# Mutating a minibinder against a bacterial surface repeat protein

The starting design is a 69-residue minibinder that rests three strands, a helix and nearby loops against its target, a Eubacteriales surface protein with 26-residue repeats (the sequence may be just one domain).

Target: MSTFFIPHQYKNLIFVPKNKESINLPEDVINIGDCAFEHCKDLNSISLPEGITSIGFRAFGNCSSLSSIELPGGLTEIERSVFSDCSSLSSIGLPEGLTSIGQYAFSNCSSLSSIELPEGLTEIERDVMWYKKS

Starting design: MKRYVFIRARPVDPEDFENYEDVVGVFEVADDPEEPFDEEYIEEGIEALRRRLKGVEFEPEIEEVERDD

Here is the predicted structure of the unmutated complex.
């Protein structure tokens, strides 16, 4: 009985280990699923594959050590709460094709003092940068 | 050289994935082949697959791959 060698494309990332300071992603990844990096509290940096076109709800929620991130150029939407509680995030690179930013996308990003908005942005949901007083 | 653990869902009914994209949990493991492999991450990845594929019966397939990414 022969085994067929079928190349896999690992397009959907749905989970990563939660105690890593850095995580390398294979270049196949197109979609970061909901909560994929949620509570990765030790993650301080990450390089996202250029082919990513979707980042799900709360994908980086509570990445409290993440200091900067460059979003891939094919991304057109930052979904609801994607970077909520990223309290160390001080720099974010938004792609030129971004057309919308979801509700609470940068909530409690207390280290994020300014964001350069791309020219094509047409929708900004309520409370994008909401924060909770202690 | 990077070493990855991929977890994908093999459907019990072969027609269940006819319309699905590939669905995988992905972890990076250490490049050192002697570094301990943490089975807790595999169990967490399988649970993430079960939540994503609600109602689809599957057997997890675990694949360790080395890549030069």
């Amino acid at each position: 009985m022969s085994t067929f060698f079928i190349p896999h494309q690992y397009k959907n990332l749905i989970f990563v280990p939660k105690n890593k300071e850095s995580i390398n992603l294979p270049e196949d990844v197109i979609n970061i699923g909901d909560c994929a990096f949620e509570h990765c509290k030790d993650l301080n940096s990450i390089s996202l594959p250029e082919g990513i076109t979707s980042i799900g709800f709360r994908a980086f929620g509570n990445c409290s050590s993440l200091s900067s991130i460059e979003l891939p150029g094919g991304l057109t939407e930052i979904e609801r709460s994607v970077f909520s509680d990223c309290s160390s995030l001080s720099s974010i690179g938004l792609p030129e094709g971004l057309t919308s930013i979801g509700q609470y996308a940068f909530s409690n990003c207390s280290s994020l003092s300014s964001i350069e908005l791309p020219e094509g942005l047409t929708e900004i949901e309520r409370d994008v940068m909401w924060y909770k007083k202690s | 050289m990077k070493r990855y653990v991929f977890i994908r869902a093999r459907p019990v009914d072969p027609e269940d994935f006819e319309n699905y994209e590939d669905v995988v949990g992905v972890f990076e493991v250490a490049d050192d082949p002697e570094e301990p492999f943490d089975e807790e991450y595999i169990e967490e990845g399988i649970e993430a697959l079960r939540r994503r594929l609600k109602g689809v019966e599957f057997e997890p397939e675990i694949e360790e791959v080395e890549r030069d990414d």

The site is largely loop, running roughly from target His8 to Asp28. The binder's first strand meets target Tyr10 and Pro26, its second strand meets target Leu13, Pro17 and Asn24, and its second helix covers target Ile14 and Phe15. Residues belong to the binder unless marked as the target's.

All structures and effects described here come from computation, not measurement. Each mutant is compared with the baseline, the best design so far, and its mutations are kept only if it does better.

## 1. Positions 25, 26 and 28

Might changing glycine 25 to alanine, valine 26 to leucine and glutamate 28 to tyrosine be expected to weaken binding?

Prediction: No; it should bind better. In strand 2, Ala25 reaches target Phe15. Leu26 gives up valine's contacts with target Leu13 and Pro26, instead touching target Val16 and making a backbone hydrogen bond with target Phe15. Tyr28 loses glutamate's hydrogen bond to target Asn24. Closer strand pairing may explain the gain, though no single mutation can be credited. All three enter the baseline.

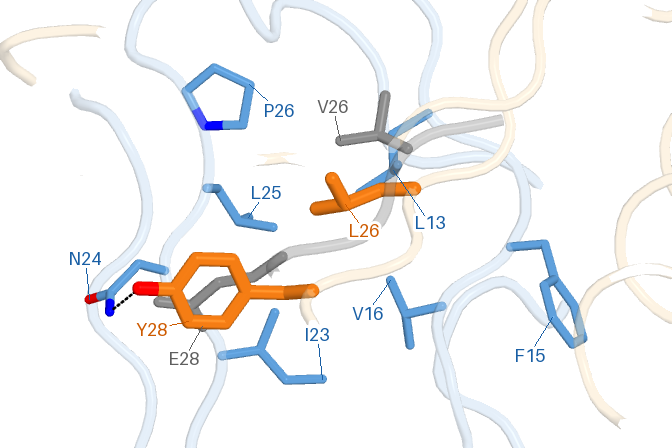
Valine 26 to leucine and glutamate 28 to tyrosine near target Phe15, Val16 and Asn24, with old side chains gray, new ones orange and target residues blue. Each close-up shows one of several predicted models, with close polar atoms joined by dashes; the text follows the consensus of the predictions, so the two can differ.

## 2. Positions 6, 41 and 49

Do phenylalanine 6 to glycine, tyrosine 41 to asparagine and leucine 49 to isoleucine leave predicted binding intact?

Prediction: No, they impair it. Phe6 lay against target Tyr10 and Pro26, whereas glycine only grazes the former. Loop residue Tyr41 spanned target Phe15, Pro17, Lys18 and Asn19; asparagine keeps just the proline. Ile49 still meets target Ile14, so the lost rings are the likelier cause.

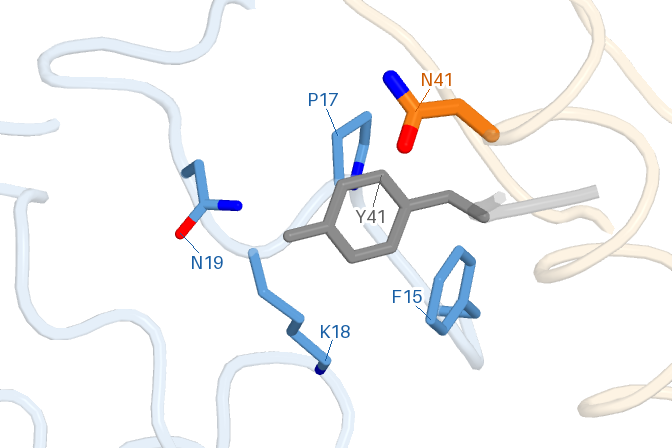
Tyrosine 41 to asparagine beside target Phe15, Pro17, Lys18 and Asn19.

## 3. Positions 29 and 44

Are valine 29 to isoleucine and glutamate 44 to arginine predicted to improve binding, or are they a liability?

Prediction: They are a serious liability, leaving no reliable bound arrangement. Val29 only brushed target Lys20, while Glu44 in helix 2 lay against target Phe15. Reversing charge near a lysine-bearing loop could be unfavorable, but the two effects cannot be separated.

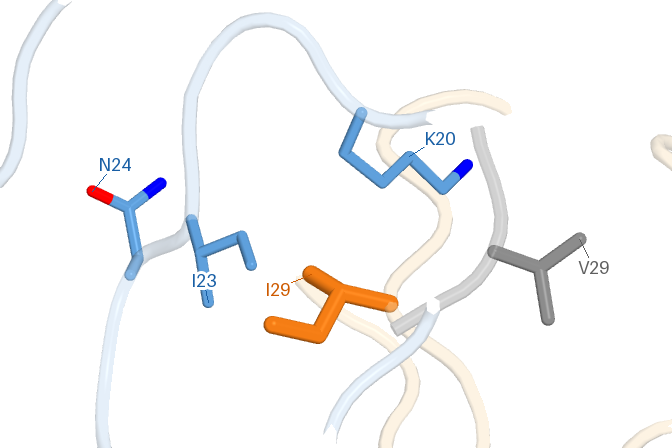
Valine 29 to isoleucine near target Lys20, Ile23 and Asn24.

## 4. Position 28

Can tyrosine 28 to aspartate be regarded as beneficial for modelled engagement of the target?

Prediction: Yes, it is beneficial. The tyrosine hardly reached target Pro17 and Lys20, whereas aspartate forms a salt bridge with that lysine. Leu26 also gains contact with target Pro17. The short acid seems well placed, since the original, longer glutamate met target Asn24 instead. Asp28 joins the baseline.

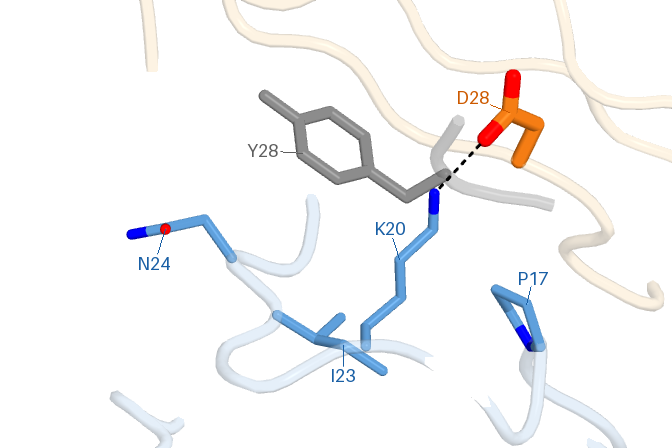
Tyrosine 28 to aspartate near target Pro17 and Lys20.

## 5. Positions 6, 25 and 26

Characterise the expected binding outcome of phenylalanine 6 to isoleucine, alanine 25 to leucine and leucine 26 to phenylalanine.

Prediction: Severely impaired binding. Ile6 loses target Pro26, and Leu25 adds contact with target Ile14. Phe26 trades target Val16 and Pro17 for target Leu13 and Asn24 through Pro26, and the backbone hydrogen bond with target Phe15 disappears. The extra bulk may disturb strand pairing.

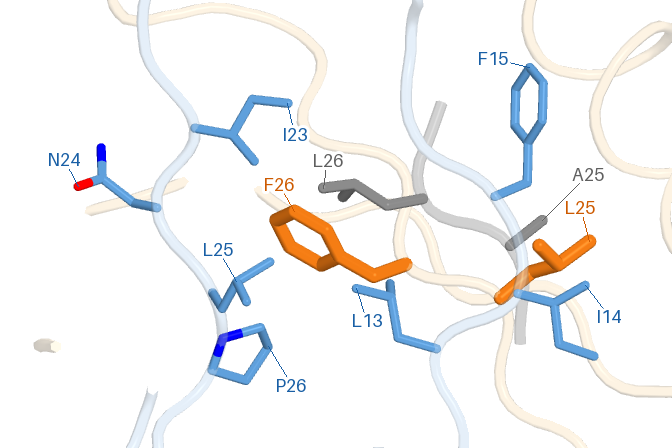
Leucine 26 to phenylalanine and alanine 25 to leucine near target Leu13, Ile14, Phe15 and Pro26.

## 6. Position 6

Is the phenylalanine 6 to tyrosine mutant predicted to improve on the baseline?

Prediction: No, it is a large step backward. The ring still meets target Tyr10 and Pro26, but its strand 1 neighbors lose contacts: Lys2 with target Asn24, Tyr4 with target Leu25, and Arg8 with the backbone of target Gln9. The added hydroxyl may fit poorly in this baseline, though the contacts do not show why.

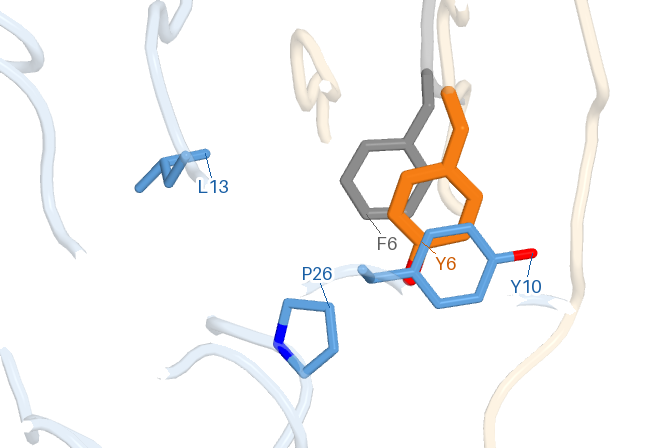
Phenylalanine 6 to tyrosine beside target Tyr10, Leu13 and Pro26.

## 7. Positions 6 and 52

Might phenylalanine 6 to tyrosine with arginine 52 to aspartate be expected to bind more poorly?

Prediction: Yes, far poorer binding is expected, and no dependable complex emerges. Arg52 in helix 2 rested on target Ile14, which a short, charged aspartate would struggle to cover. Tyr6 alone already does badly here, so the aspartate's share is unknown.

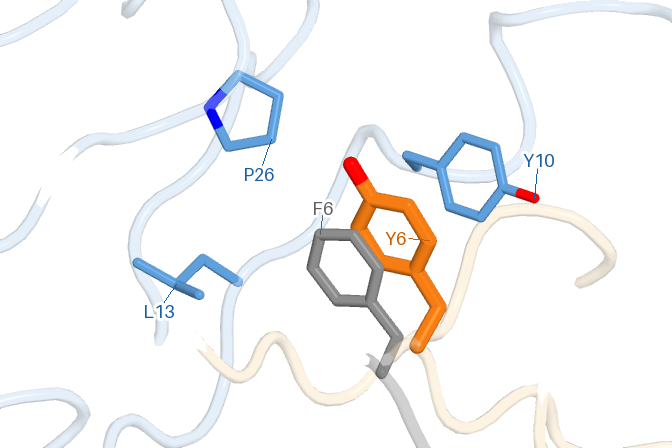
Phenylalanine 6 to tyrosine, from the double mutant, near target Tyr10 and Pro26.

## 8. Position 52

Does arginine 52 to methionine leave predicted binding intact?

Prediction: No, it impairs it. Methionine keeps the contact with target Ile14. Elsewhere, Asp38 gains a hydrogen bond to target Asn19 and Arg8 leaves target Tyr10. These shifts offer no clear explanation, but a nonpolar chain alone apparently cannot replace arginine.

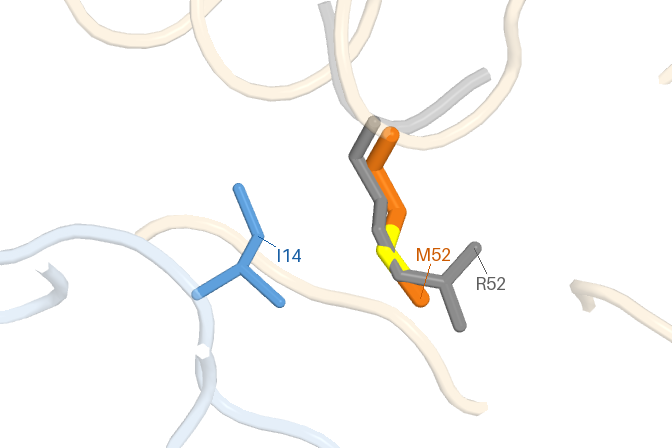
Arginine 52 to methionine beside target Ile14.

## 9. Positions 6, 63 and 69

Should phenylalanine 6 to methionine, glutamate 63 to glutamine and aspartate 69 to methionine improve binding, or be a liability?

Prediction: They are a major liability, with no credible placement on the target. Phe6 touched target Tyr10, Glu63 in strand 3 hydrogen-bonded to it, and terminal Asp69 met target Glu27. Altering two partners of that tyrosine at once may be responsible.

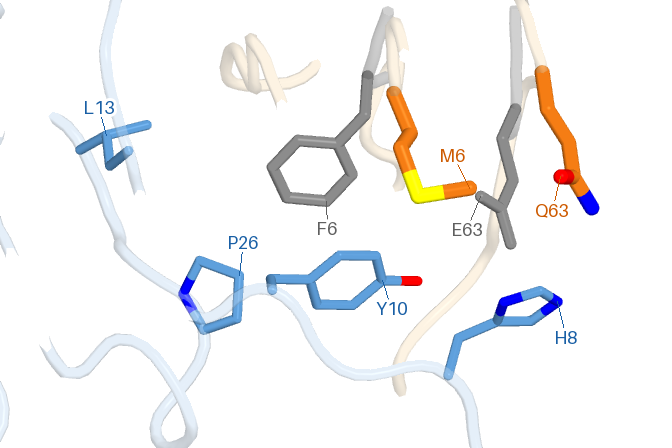
Phenylalanine 6 to methionine and glutamate 63 to glutamine around target His8, Tyr10 and Pro26.

## 10. Position 44

Can glutamate 44 to phenylalanine be regarded as beneficial for modelled engagement?

Prediction: No, it is strongly detrimental. The new ring meets target Phe15, as glutamate did, but Tyr4 and Arg8 lose hydrogen bonds to the target backbone. Since the Arg44 mutant also fares badly, this helix position may prefer an acid or tolerate little bulk.

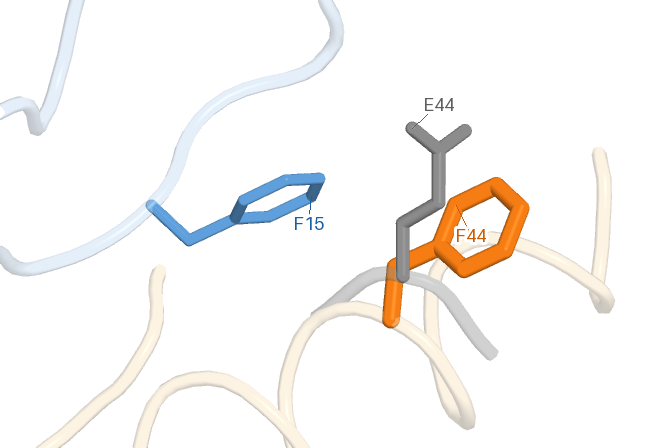
Glutamate 44 to phenylalanine beside target Phe15.

## 11. Positions 8 and 21

Characterise the expected binding outcome of arginine 8 to glutamate with glutamate 21 to threonine.

Prediction: Impaired binding. Glu8 hydrogen-bonds to target Tyr10 but loses arginine's contact with target His8 and its bond to the backbone of target Gln9. Loop position 21 goes from marginal contact to nothing lasting. Position 8 is the likelier cause, as glutamate cannot donate a hydrogen bond to a backbone carbonyl.

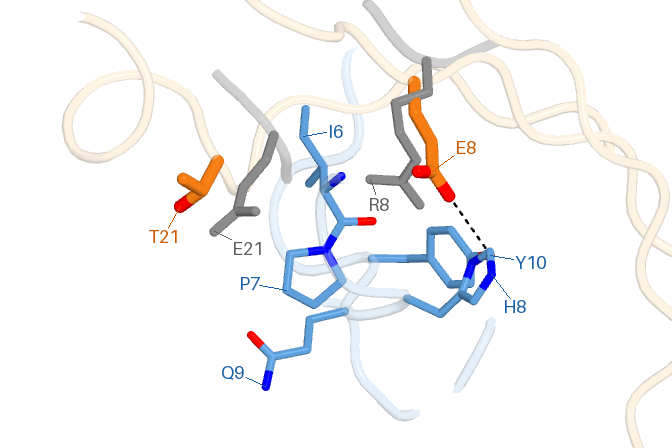
Arginine 8 to glutamate and glutamate 21 to threonine near target His8, Gln9 and Tyr10.

## 12. Positions 49 and 52

Is leucine 49 to methionine with arginine 52 to lysine predicted to improve on the baseline?

Prediction: No, it is a step backward. Both helix positions still touch target Ile14, while Tyr4, Arg8 and Glu40 lose contacts elsewhere. Lysine preserves the charge, so shape may matter, although the local contacts do not explain the decline.

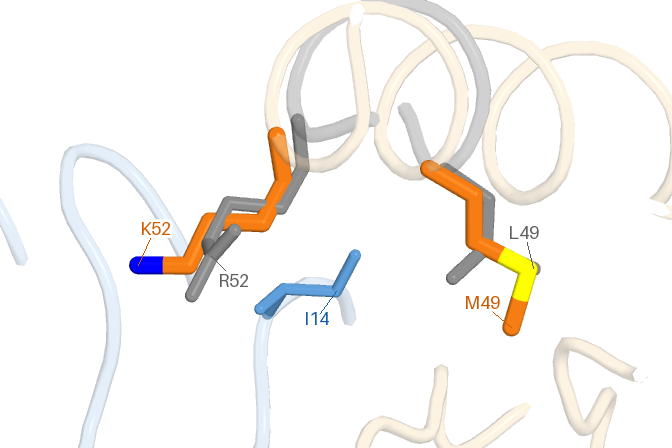
Arginine 52 to lysine and leucine 49 to methionine around target Ile14.

## 13. Position 45

Might the glycine 45 to lysine mutant be expected to bind more poorly?

Prediction: Yes, much poorer binding is expected, without a trustworthy bound structure. Gly45 in helix 2 only just touches target Phe15. Its lack of a side chain probably leaves room for that ring, which a long, charged lysine would crowd.

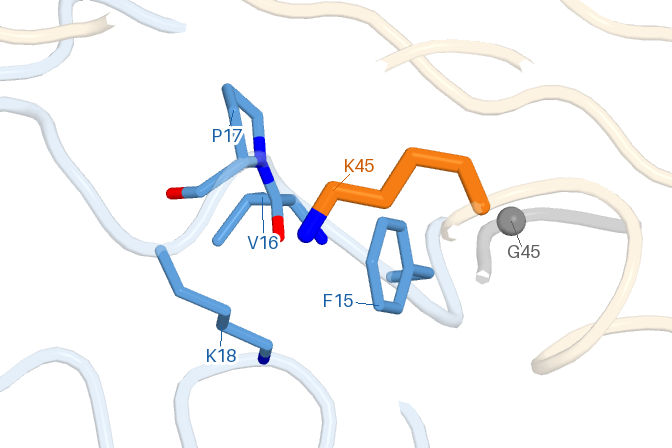
Glycine 45 to lysine, laid onto the baseline's pose, near target Phe15, Val16 and Pro17.

## 14. Positions 23 and 63

Do valine 23 to tyrosine and glutamate 63 to tryptophan leave predicted binding intact?

Prediction: No, they impair it greatly. Loop residue 23 keeps target Asn12 but loses target Ile14. Trp63 scarcely reaches target Tyr10, forfeiting glutamate's hydrogen bond to it and the contact with target His8. Either large ring could be a poor fit.

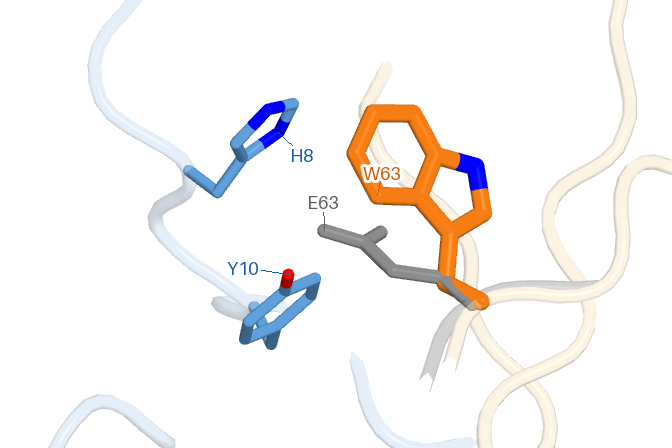
Glutamate 63 to tryptophan near target His8 and Tyr10.

## 15. Positions 6 and 27

Are phenylalanine 6 to tyrosine and phenylalanine 27 to valine predicted to improve binding, or are they a liability?

Prediction: They improve it greatly. Phe27 only skimmed target Pro17, whereas Val27 settles against target Phe15. Tyr6 keeps target Tyr10 but leaves target Pro26. Val29 gains a backbone hydrogen bond to target Lys20, and Arg67 and Asp69 bond to target Asn24 as Lys2 and Tyr4 let go.

Comparison with mutant 6 shows that Val27 makes the difference when Tyr6 is present, perhaps by letting the target loop reseat. Whether Tyr6 itself helps is untested. Both enter the baseline.

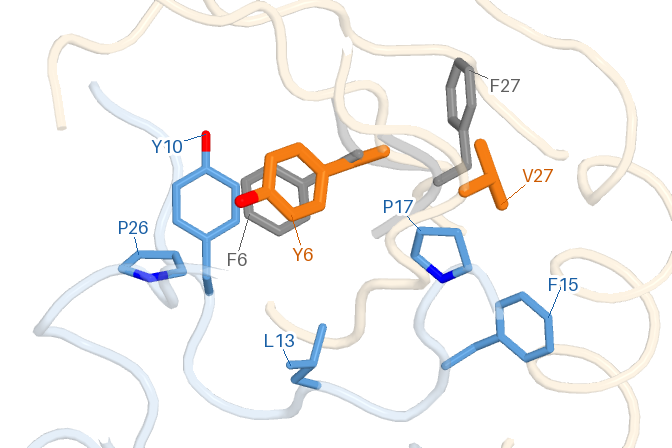
Phenylalanine 6 to tyrosine and phenylalanine 27 to valine near target Tyr10, Phe15, Pro17 and Pro26.

## 16. Positions 27 and 28

Can valine 27 to phenylalanine with aspartate 28 to glutamate be regarded as beneficial for modelled engagement?

Prediction: No, it is highly detrimental, and the binding geometry becomes uncertain. Val27 met target Phe15, and Asp28 paired with target Lys20. The mutant restores the unfavorable Tyr6 and Phe27 combination, and the longer acid may also misplace the charge.

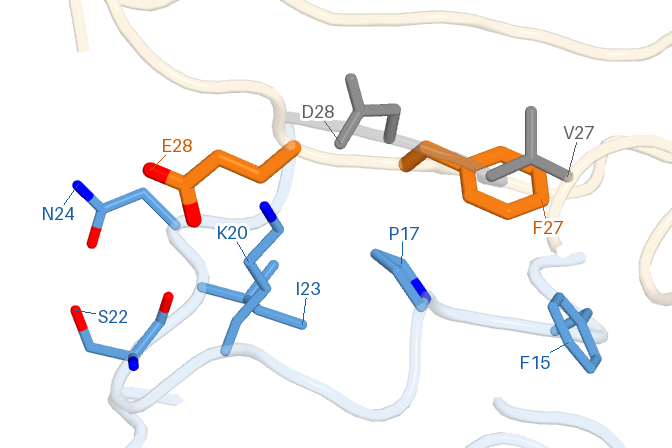
Aspartate 28 to glutamate and valine 27 to phenylalanine, laid onto the baseline's pose, near target Phe15, Pro17 and Lys20.

## 17. Position 63

Characterise the expected binding outcome of glutamate 63 to proline.

Prediction: Severely impaired binding, with no convincing complex. Proline cannot make glutamate's hydrogen bond to target Tyr10 and, lacking a backbone NH, may also distort strand 3.

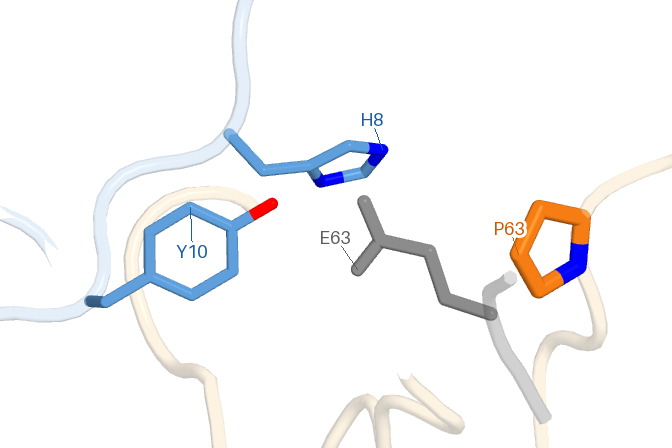
Glutamate 63 to proline, laid onto the baseline's pose, near target His8 and Tyr10.

## 18. Position 25

Is the alanine 25 to leucine mutant predicted to improve on the baseline?

Prediction: No, it is a large step backward, with no well-defined bound position. Alanine's methyl group sits against target Phe15, where leucine probably lacks room. This may also have contributed to mutant 5's result.

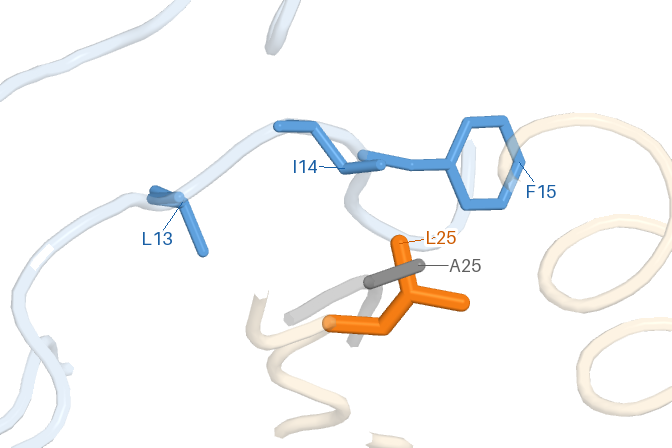
Alanine 25 to leucine near target Leu13, Ile14 and Phe15.

## What this target wants from a binder

The best design is mutant 15, which differs from the start at Tyr6, Ala25, Leu26, Val27 and Asp28. It is predicted to bind far better, with a confidently modelled interface.

Final design: MKRYVYIRARPVDPEDFENYEDVVALVDVADDPEEPFDEEYIEEGIEALRRRLKGVEFEPEIEEVERDD

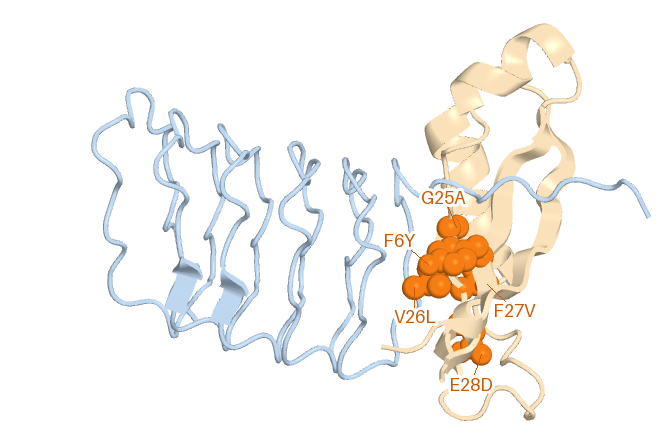
The whole final complex, with the target pale blue, the binder pale orange and side chains that differ from the start as orange spheres.

The predictions favor a binder that pairs backbone to backbone with the target loop, using Asp22, Val24 and Leu26 against target Asn12, Ile14 and Phe15. Around target Phe15 they favor small residues (Ala25, Val27 and Gly45), flanked by Glu44 and the ring of Tyr41. Val23, Leu49 and Arg52 cover target Ile14.

The favored polar anchors are a short acid at 28 for target Lys20, Glu63 for target Tyr10 and Arg8 for the backbone of target Gln9. An aromatic ring at 6 also meets target Tyr10, with tyrosine doing well only alongside Val27. Several of these preferences rest on combined mutations and remain tentative.

The predictions argue against added bulk at 25, 44 or 45, against replacing Arg52 or Glu63, and against pairing Tyr6 with Phe27.